Interviewer: How does a small helical binder grip a helical surface where greasy patches alternate with amides and charges? The target is a phage tail tape measure protein from Hyphomicrobiales, or possibly one domain of it.

Target: MVSFASAQADYQARAEQWKQNYVNALASGREEQQQIQIRMMQEEAAHSQKDQASRIEGAEVAAQAEVSAGAAGVGGISLDNILTGINRKVDMKVQADKTNYLNTASQLTEELKATNTNIKNRINSVARPTAPNPLGYALQGIGGALKASATAA

Starting binder: SEDEERLRRYLEEDQRRQERFEAALSRAQERARRSGGGVSSSQKFLIKMLKKAIPMTQKFIKLTKKLL

Predicted starting complex, target first:
Amino acid sequence: MVSFASAQADYQARAEQWKQNYVNALASGREEQQQIQIRMMQEEAAHSQKDQASRIEGAEVAAQAEVSAGAAGVGGISLDNILTGINRKVDMKVQADKTNYLNTASQLTEELKATNTNIKNRINSVARPTAPNPLGYALQGIGGALKASATAA
Amino acid sequence: SEDEERLRRYLEEDQRRQERFEAALSRAQERARRSGGGVSSSQKFLIKMLKKAIPMTQKFIKLTKKLL
């Protein structure tokens, strides 16, 4: 037979365990969310720098081609074809870098959304206890006495 | 208690982080308005990302407050 005092002590212990799980889930989830958000900002900054660097590099290559063509007496359609090829290479690199950034950013966005689901799942993995009702234990004593009397009869 | 002090620290840090995200969103939206129709795909994504991060951070703040 479990006394009310015993049930109350058990409830308090289980409530403390539930609270500790809740706090730990928040601490872990907070760190995960923070790391994902920091990485999202870092990836945006890196993409902006890489895009600018690719455009500067292409401009330098194109400028060198124009200088070299001038020195060699090459111009017209031949120079236009060379510059078109350089510009096409730059466009391909810029587009590939953009595609990689968008894929990474999309993945990080989904990971961020998942942090709330993970926190909820961890919180719910430990059942929230229910406080014992002292009236129920008083009725249990009455019910037990009635049951014992009926069996003895 | 040690857990209560820890949660209060987290709450303060998360509130400051949300304020930074809100300020960043405001600045990004102002830059987009000044650019007219010339908003880059990276700038559009930044705005979209910030709009998603703010309510998720607010939900986390709310969960933390439930224990305080």

Designer: It must cover the nonpolar patches while giving polar groups suitable partners. All structures and binding effects here are computed estimates, untested by experiment.

Interviewer: Take the binder mutations S42Y and M49Y. Ser42 hydrogen-bonds to target His47, and Met49 rests on target Met40.

Designer: This candidate is predicted to bind worse, so the starting design remains the parent. No reliable pose emerges; the rings may be too bulky.

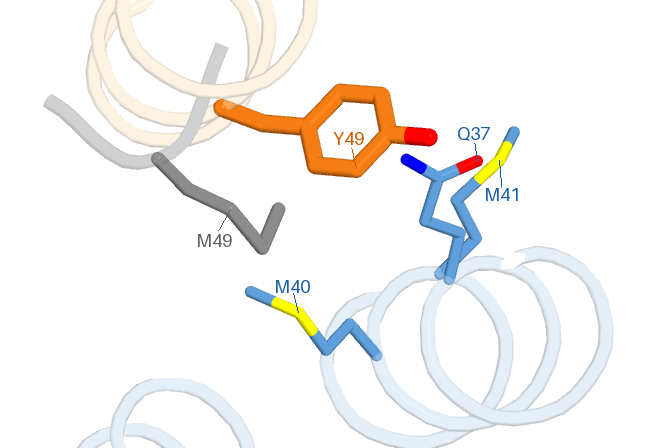
M49Y near target Gln37, Met40 and Met41, with the old side chain gray, the new one orange and target residues blue. Here and below, any dashes link polar atoms that lie close in one sampled model; a bond that most other predictions lack is treated as absent in the text.

Interviewer: What about D3Q with L67G? Asp3 hydrogen-bonds to target Gln20 near Glu16, while Leu67 touches target Trp18 and Tyr22.

Designer: The modelled interface improves, making this the parent. Gln3 lies against target Lys19, Gln20 and Val23, and Gly67's backbone hydrogen-bonds to Lys19. Removing repulsion from Glu16 may help, though either mutation could be responsible.

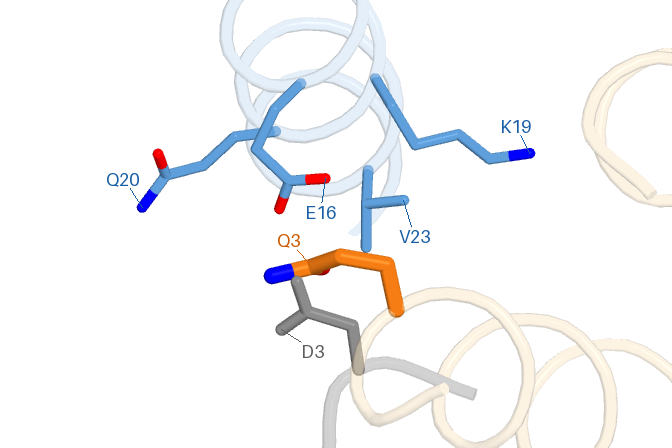
D3Q beside target Glu16, Lys19, Gln20 and Val23.

Interviewer: And R17M with L63I? Arg17 touches target Gln34 near the like-charged Arg30. Leu63 contacts target Leu26 and backbone-bonds to Tyr22.

Designer: They are expected to reduce affinity. Met17 meets target Gln37 and Ile38, and Ile63 adds packing on Tyr22 and Lys120. Those gains leave the decline unexplained.

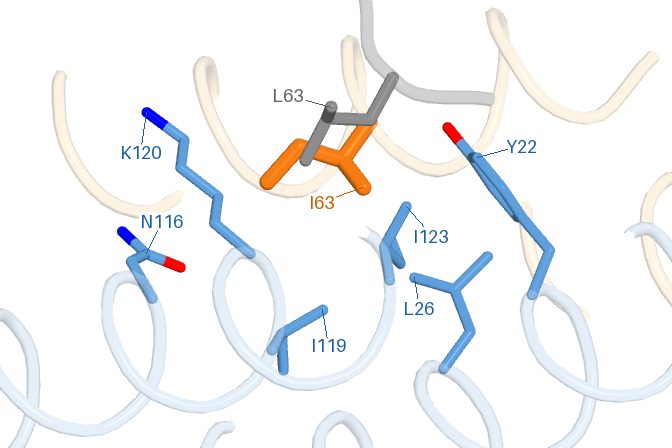
L63I among target Tyr22, Leu26 and Lys120.

Interviewer: How about R6A and S41Y? Arg6 covers target Val23 and hydrogen-bonds to Asn24; Ser41 touches target Lys98.

Designer: The pair is predicted to be damaging. Ala6 only grazes Val23 and loses the hydrogen bond, a plausible cost, while Tyr41 finds no new partner.

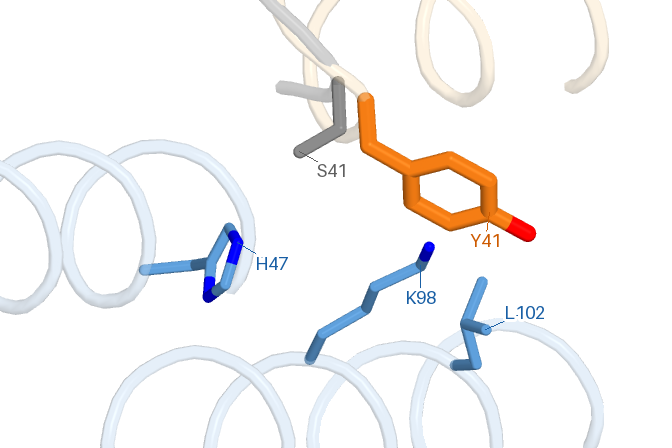
S41Y near target His47, Lys98 and Leu102.

Interviewer: Consider E13F and F21Y. Glu13 forms a salt bridge with target Arg30, and Phe21 leans on target Gln37.

Designer: The modelled interface deteriorates sharply. Tyr21 gains a hydrogen bond to Gln37, but Phe13 scarcely reaches Arg30. Binder Lys52 and Lys59 also approach target lysines, possibly adding repulsion.

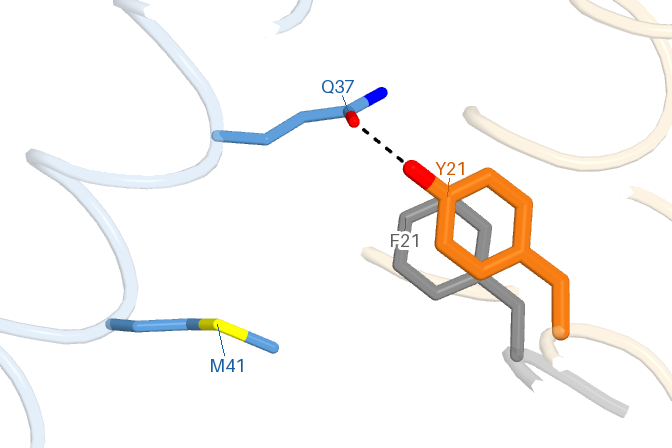
F21Y beside target Gln37 and Met41.

Interviewer: Suppose R6A, at target Val23 and Asn24, accompanies L63K, at target Tyr22 and Leu26?

Designer: Predicted binding is far worse, with no trustworthy pose. R6A did less harm in its earlier pairing, so I suspect the new charge near target Leu26 and Lys120.

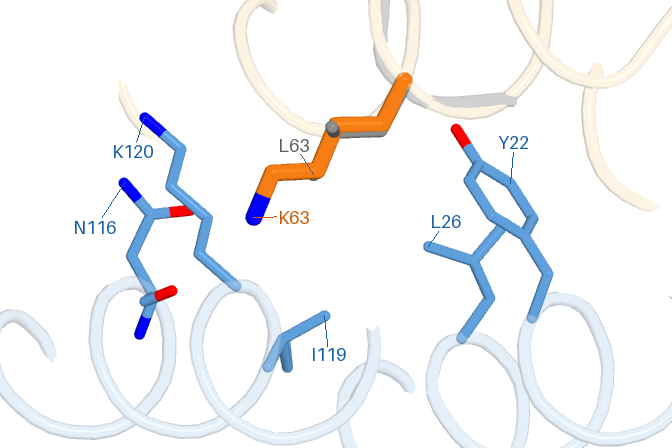
L63K laid onto the parent's pose, near target Tyr22, Leu26 and Lys120.

Interviewer: What if E13M replaces the salt-bridging glutamate at target Arg30, and L63Y the leucine on target Leu26?

Designer: Expected affinity falls. Met13 packs against Arg30, and Tyr63 keeps leucine's contacts. The lost charge pair or the added hydroxyl could contribute.

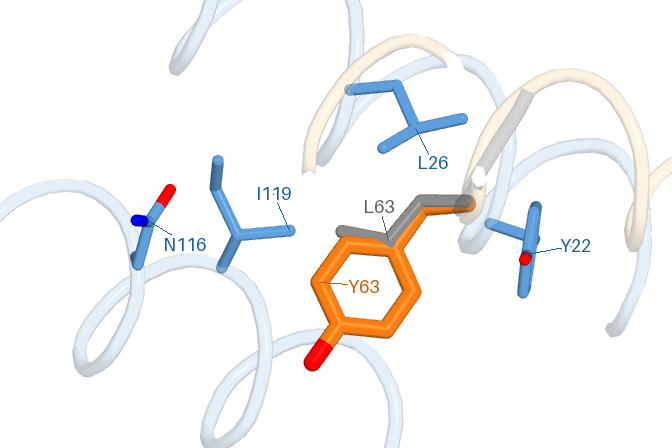
L63Y near target Tyr22, Leu26, Asn116 and Ile119.

Interviewer: And R6Q with E13Q, where arginine hydrogen-bonds to target Asn24 and glutamate pairs with target Arg30?

Designer: This candidate is predicted to bind worse. Gln6 keeps target Val23 but loses Asn24, and Gln13 offers Arg30 a neutral hydrogen bond. Both look like weaker substitutes.

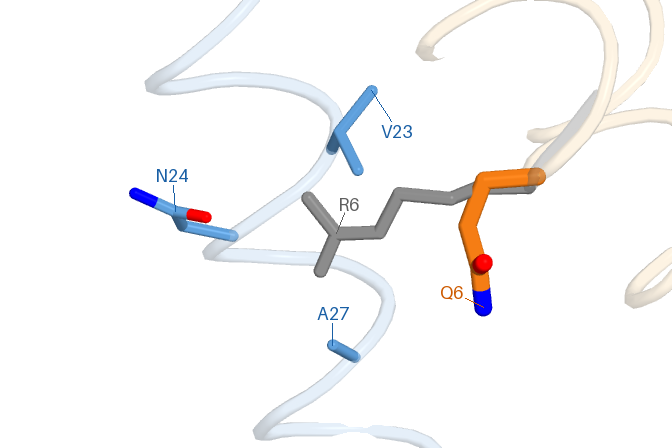
R6Q beside target Val23, Asn24 and Ala27.

Interviewer: Next, A53L and G67V. Ala53 brushes target Gln37, and Gly67 backbone-bonds to target Lys19.

Designer: The modelled interface deteriorates. Leu53 reaches target Thr109, Leu112 and Lys113, and Val67 reaches Trp18 and Tyr22. But the binder shifts, perhaps to accommodate the bulk, and its Gln3 and Arg6 leave target Val23.

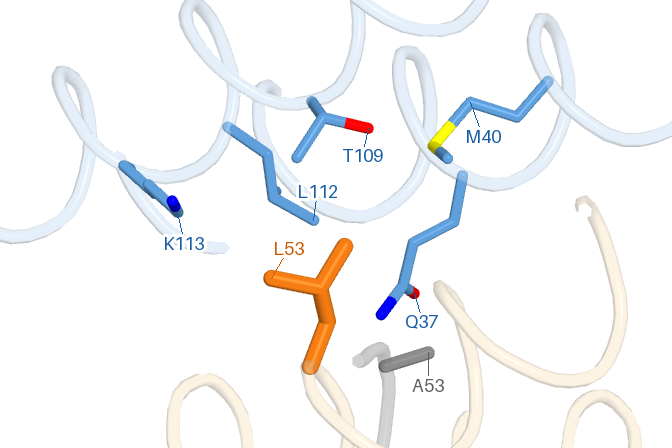
A53L among target Gln37, Thr109, Leu112 and Lys113.

Interviewer: How does Y10E fare with S41Y? Tyr10 spans target Ala27 and Arg30, and Ser41 sits against target Lys98.

Designer: Together they are predicted to be damaging. Tyr41 keeps that contact. Glu10 bridges to Arg30, but Ala27 is uncovered and binder Glu13 loses its bridge, so the acids may simply compete.

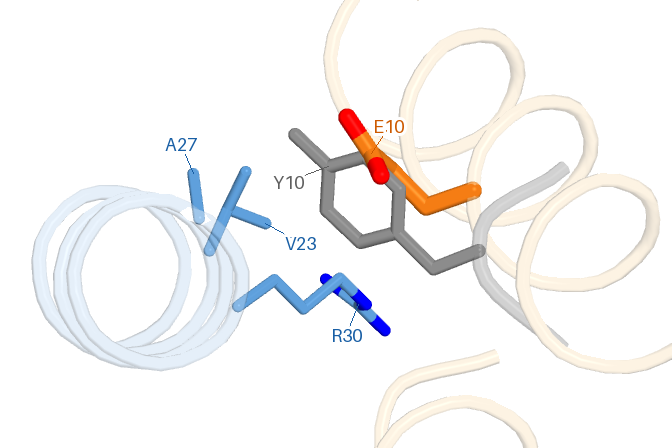
Y10E near target Val23, Ala27 and Arg30.

Interviewer: What of E13F, at the bridge to target Arg30, with M56I? Met56 lies on target Leu112 and Lys113.

Designer: They are predicted to be tolerated, with little change, and the parent stays. Phe13 packs on Arg30, while Ile56 keeps methionine's partners and backbone-bonds to target Asn116. The bridge thus seems replaceable, which casts suspicion on F21Y earlier.

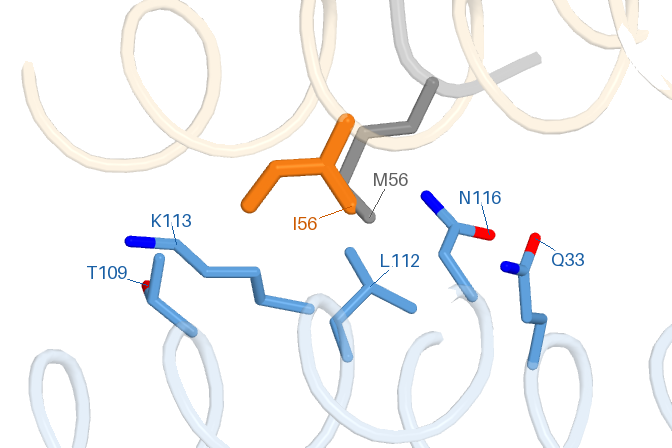
M56I beside target Leu112, Lys113 and Asn116.

Interviewer: Then Y10L and M49L, where tyrosine covers target Ala27 and Arg30 and methionine meets target Met40?

Designer: These are expected to reduce affinity. Leu49 retains Met40, but Leu10 holds only Ala27, suggesting that leucine lacks the reach for Arg30.

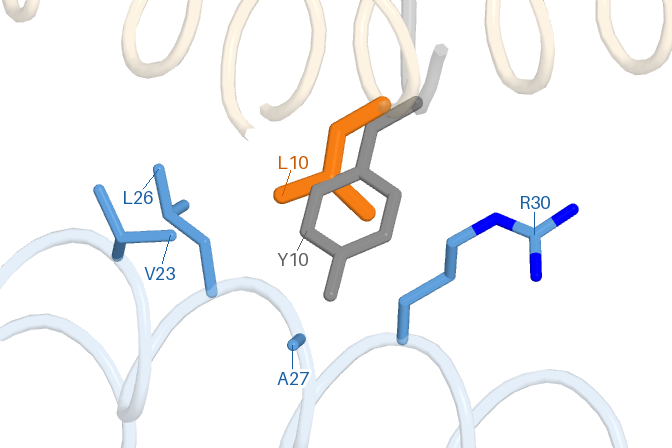
Y10L near target Leu26, Ala27 and Arg30.

Interviewer: And F21I with T57H? Phe21 packs against target Gln37, which Thr57 only skims.

Designer: The prediction is severely damaging, and the pose is uncertain. Reshaping both neighbors of Gln37 may spoil the fit, but no dependable contacts show how.

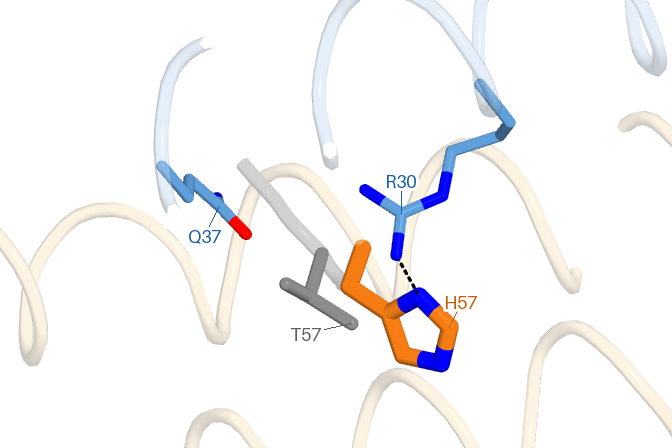
T57H near target Arg30 and Gln37.

Interviewer: Consider M56L and L63F. Met56 contacts target Leu112 and Lys113; Leu63 contacts target Tyr22 and Leu26.

Designer: The pair is predicted to be advantageous and becomes the parent. Leu56 keeps its packing and backbone-bonds to target Asn116. Phe63 retains the Tyr22 backbone bond and trades Leu26 for Asn116 and Lys120. An uncharged ring without a hydroxyl may suit that spot, though neither mutation is isolated.

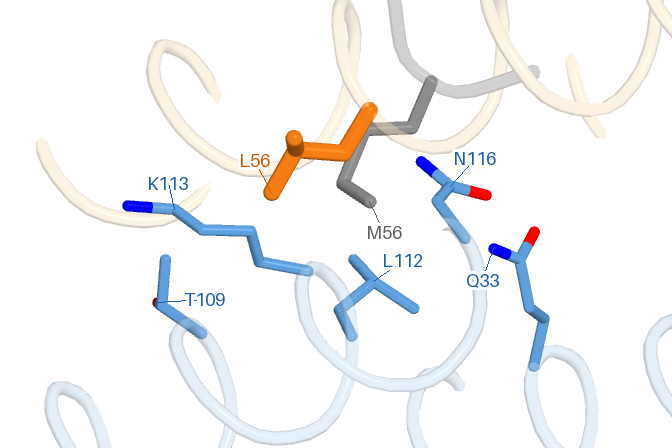
M56L beside target Leu112, Lys113 and Asn116.

Interviewer: What about L46F with L56S? Leu46 touches target Glu44, and Leu56 touches target Leu112, Lys113 and Asn116.

Designer: They are expected to enhance affinity, and both carry forward. Phe46 adds target Met41. Ser56 keeps Leu112 and hydrogen-bonds to target Gln33 and Asn116 through both side chain and backbone. Satisfying those amides and covering Met41 could each help.

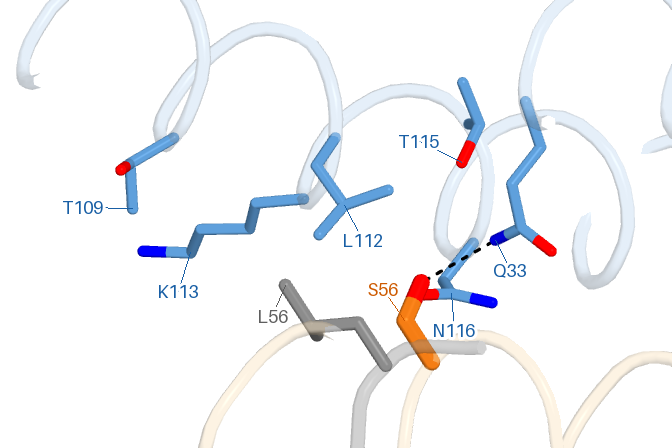
L56S among target Gln33, Leu112 and Asn116.

Interviewer: And Y10F with T57I? Tyr10 lies across target Ala27 and Arg30, while Thr57 hydrogen-bonds to target Gln37.

Designer: The modelled interface deteriorates badly. Phe10 adds target Leu26 and Ile57 meets Arg30, but the pose moves and binder Glu13 loses its salt bridge. Either missing hydroxyl might matter, particularly threonine's, which had a partner.

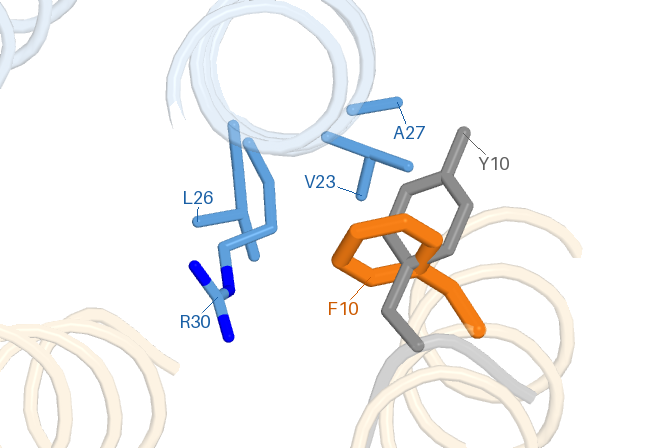
Y10F near target Leu26, Ala27 and Arg30.

Interviewer: How about R17E and S42Y? Arg17 hydrogen-bonds to target Gln33 and Gln37 and touches Gln34. Ser42 bonds to target His47 and touches Tyr101.

Designer: This candidate is predicted to bind much worse. Tyr42 contacts His47 and hydrogen-bonds to target Glu44, but Glu17 has no stable partner. Losing arginine's reach and hydrogen-bond donors probably outweighs any relief of repulsion from target Arg30.

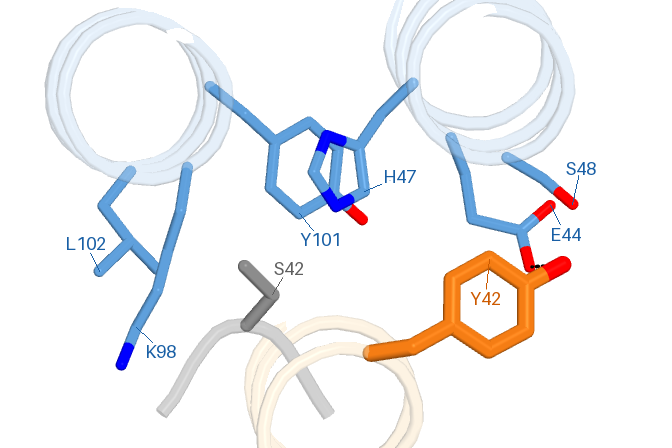
S42Y near target Glu44, His47 and Tyr101.

Interviewer: Which design comes out best?

Designer: The one carrying D3Q, L46F, M56S (by way of leucine), L63F and L67G. It is predicted to bind far better than the start, with a confidently modelled interface.

Final binder: SEQEERLRRYLEEDQRRQERFEAALSRAQERARRSGGGVSSSQKFFIKMLKKAIPSTQKFIKFTKKGL

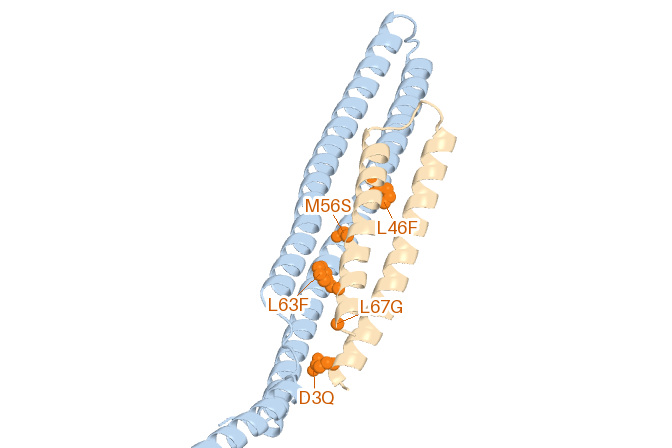
The final complex, with the target pale blue, the binder pale orange and side chains differing from the start as orange spheres.

Interviewer: So what does this target want?

Designer: The predictions favor aromatic cover around a polar center. Binder Phe60 spans target Leu26, Arg30 and Ile119, and Phe63 covers Ile119, Lys120 and Ile123. Phe21 and Phe46 share target Met41, while Phe45 and Met49 meet at target Ala105. Between these patches, binder Arg17, Ser56 and Thr57 supply hydrogen bonds to the amides of target Gln33, Gln37 and Asn116.

Target Arg30 suits binder Tyr10 flanked by acidic Glu13 and Asp14. Near the binder's ends, the models favor neutral Gln3, long Arg6 and tiny Gly67.

They disfavor tyrosine at binder positions 41 and 42, lysine at 63, acid at 17, and bulk at 53 or 57. Because mutations come in pairs, each single-position preference is an inference.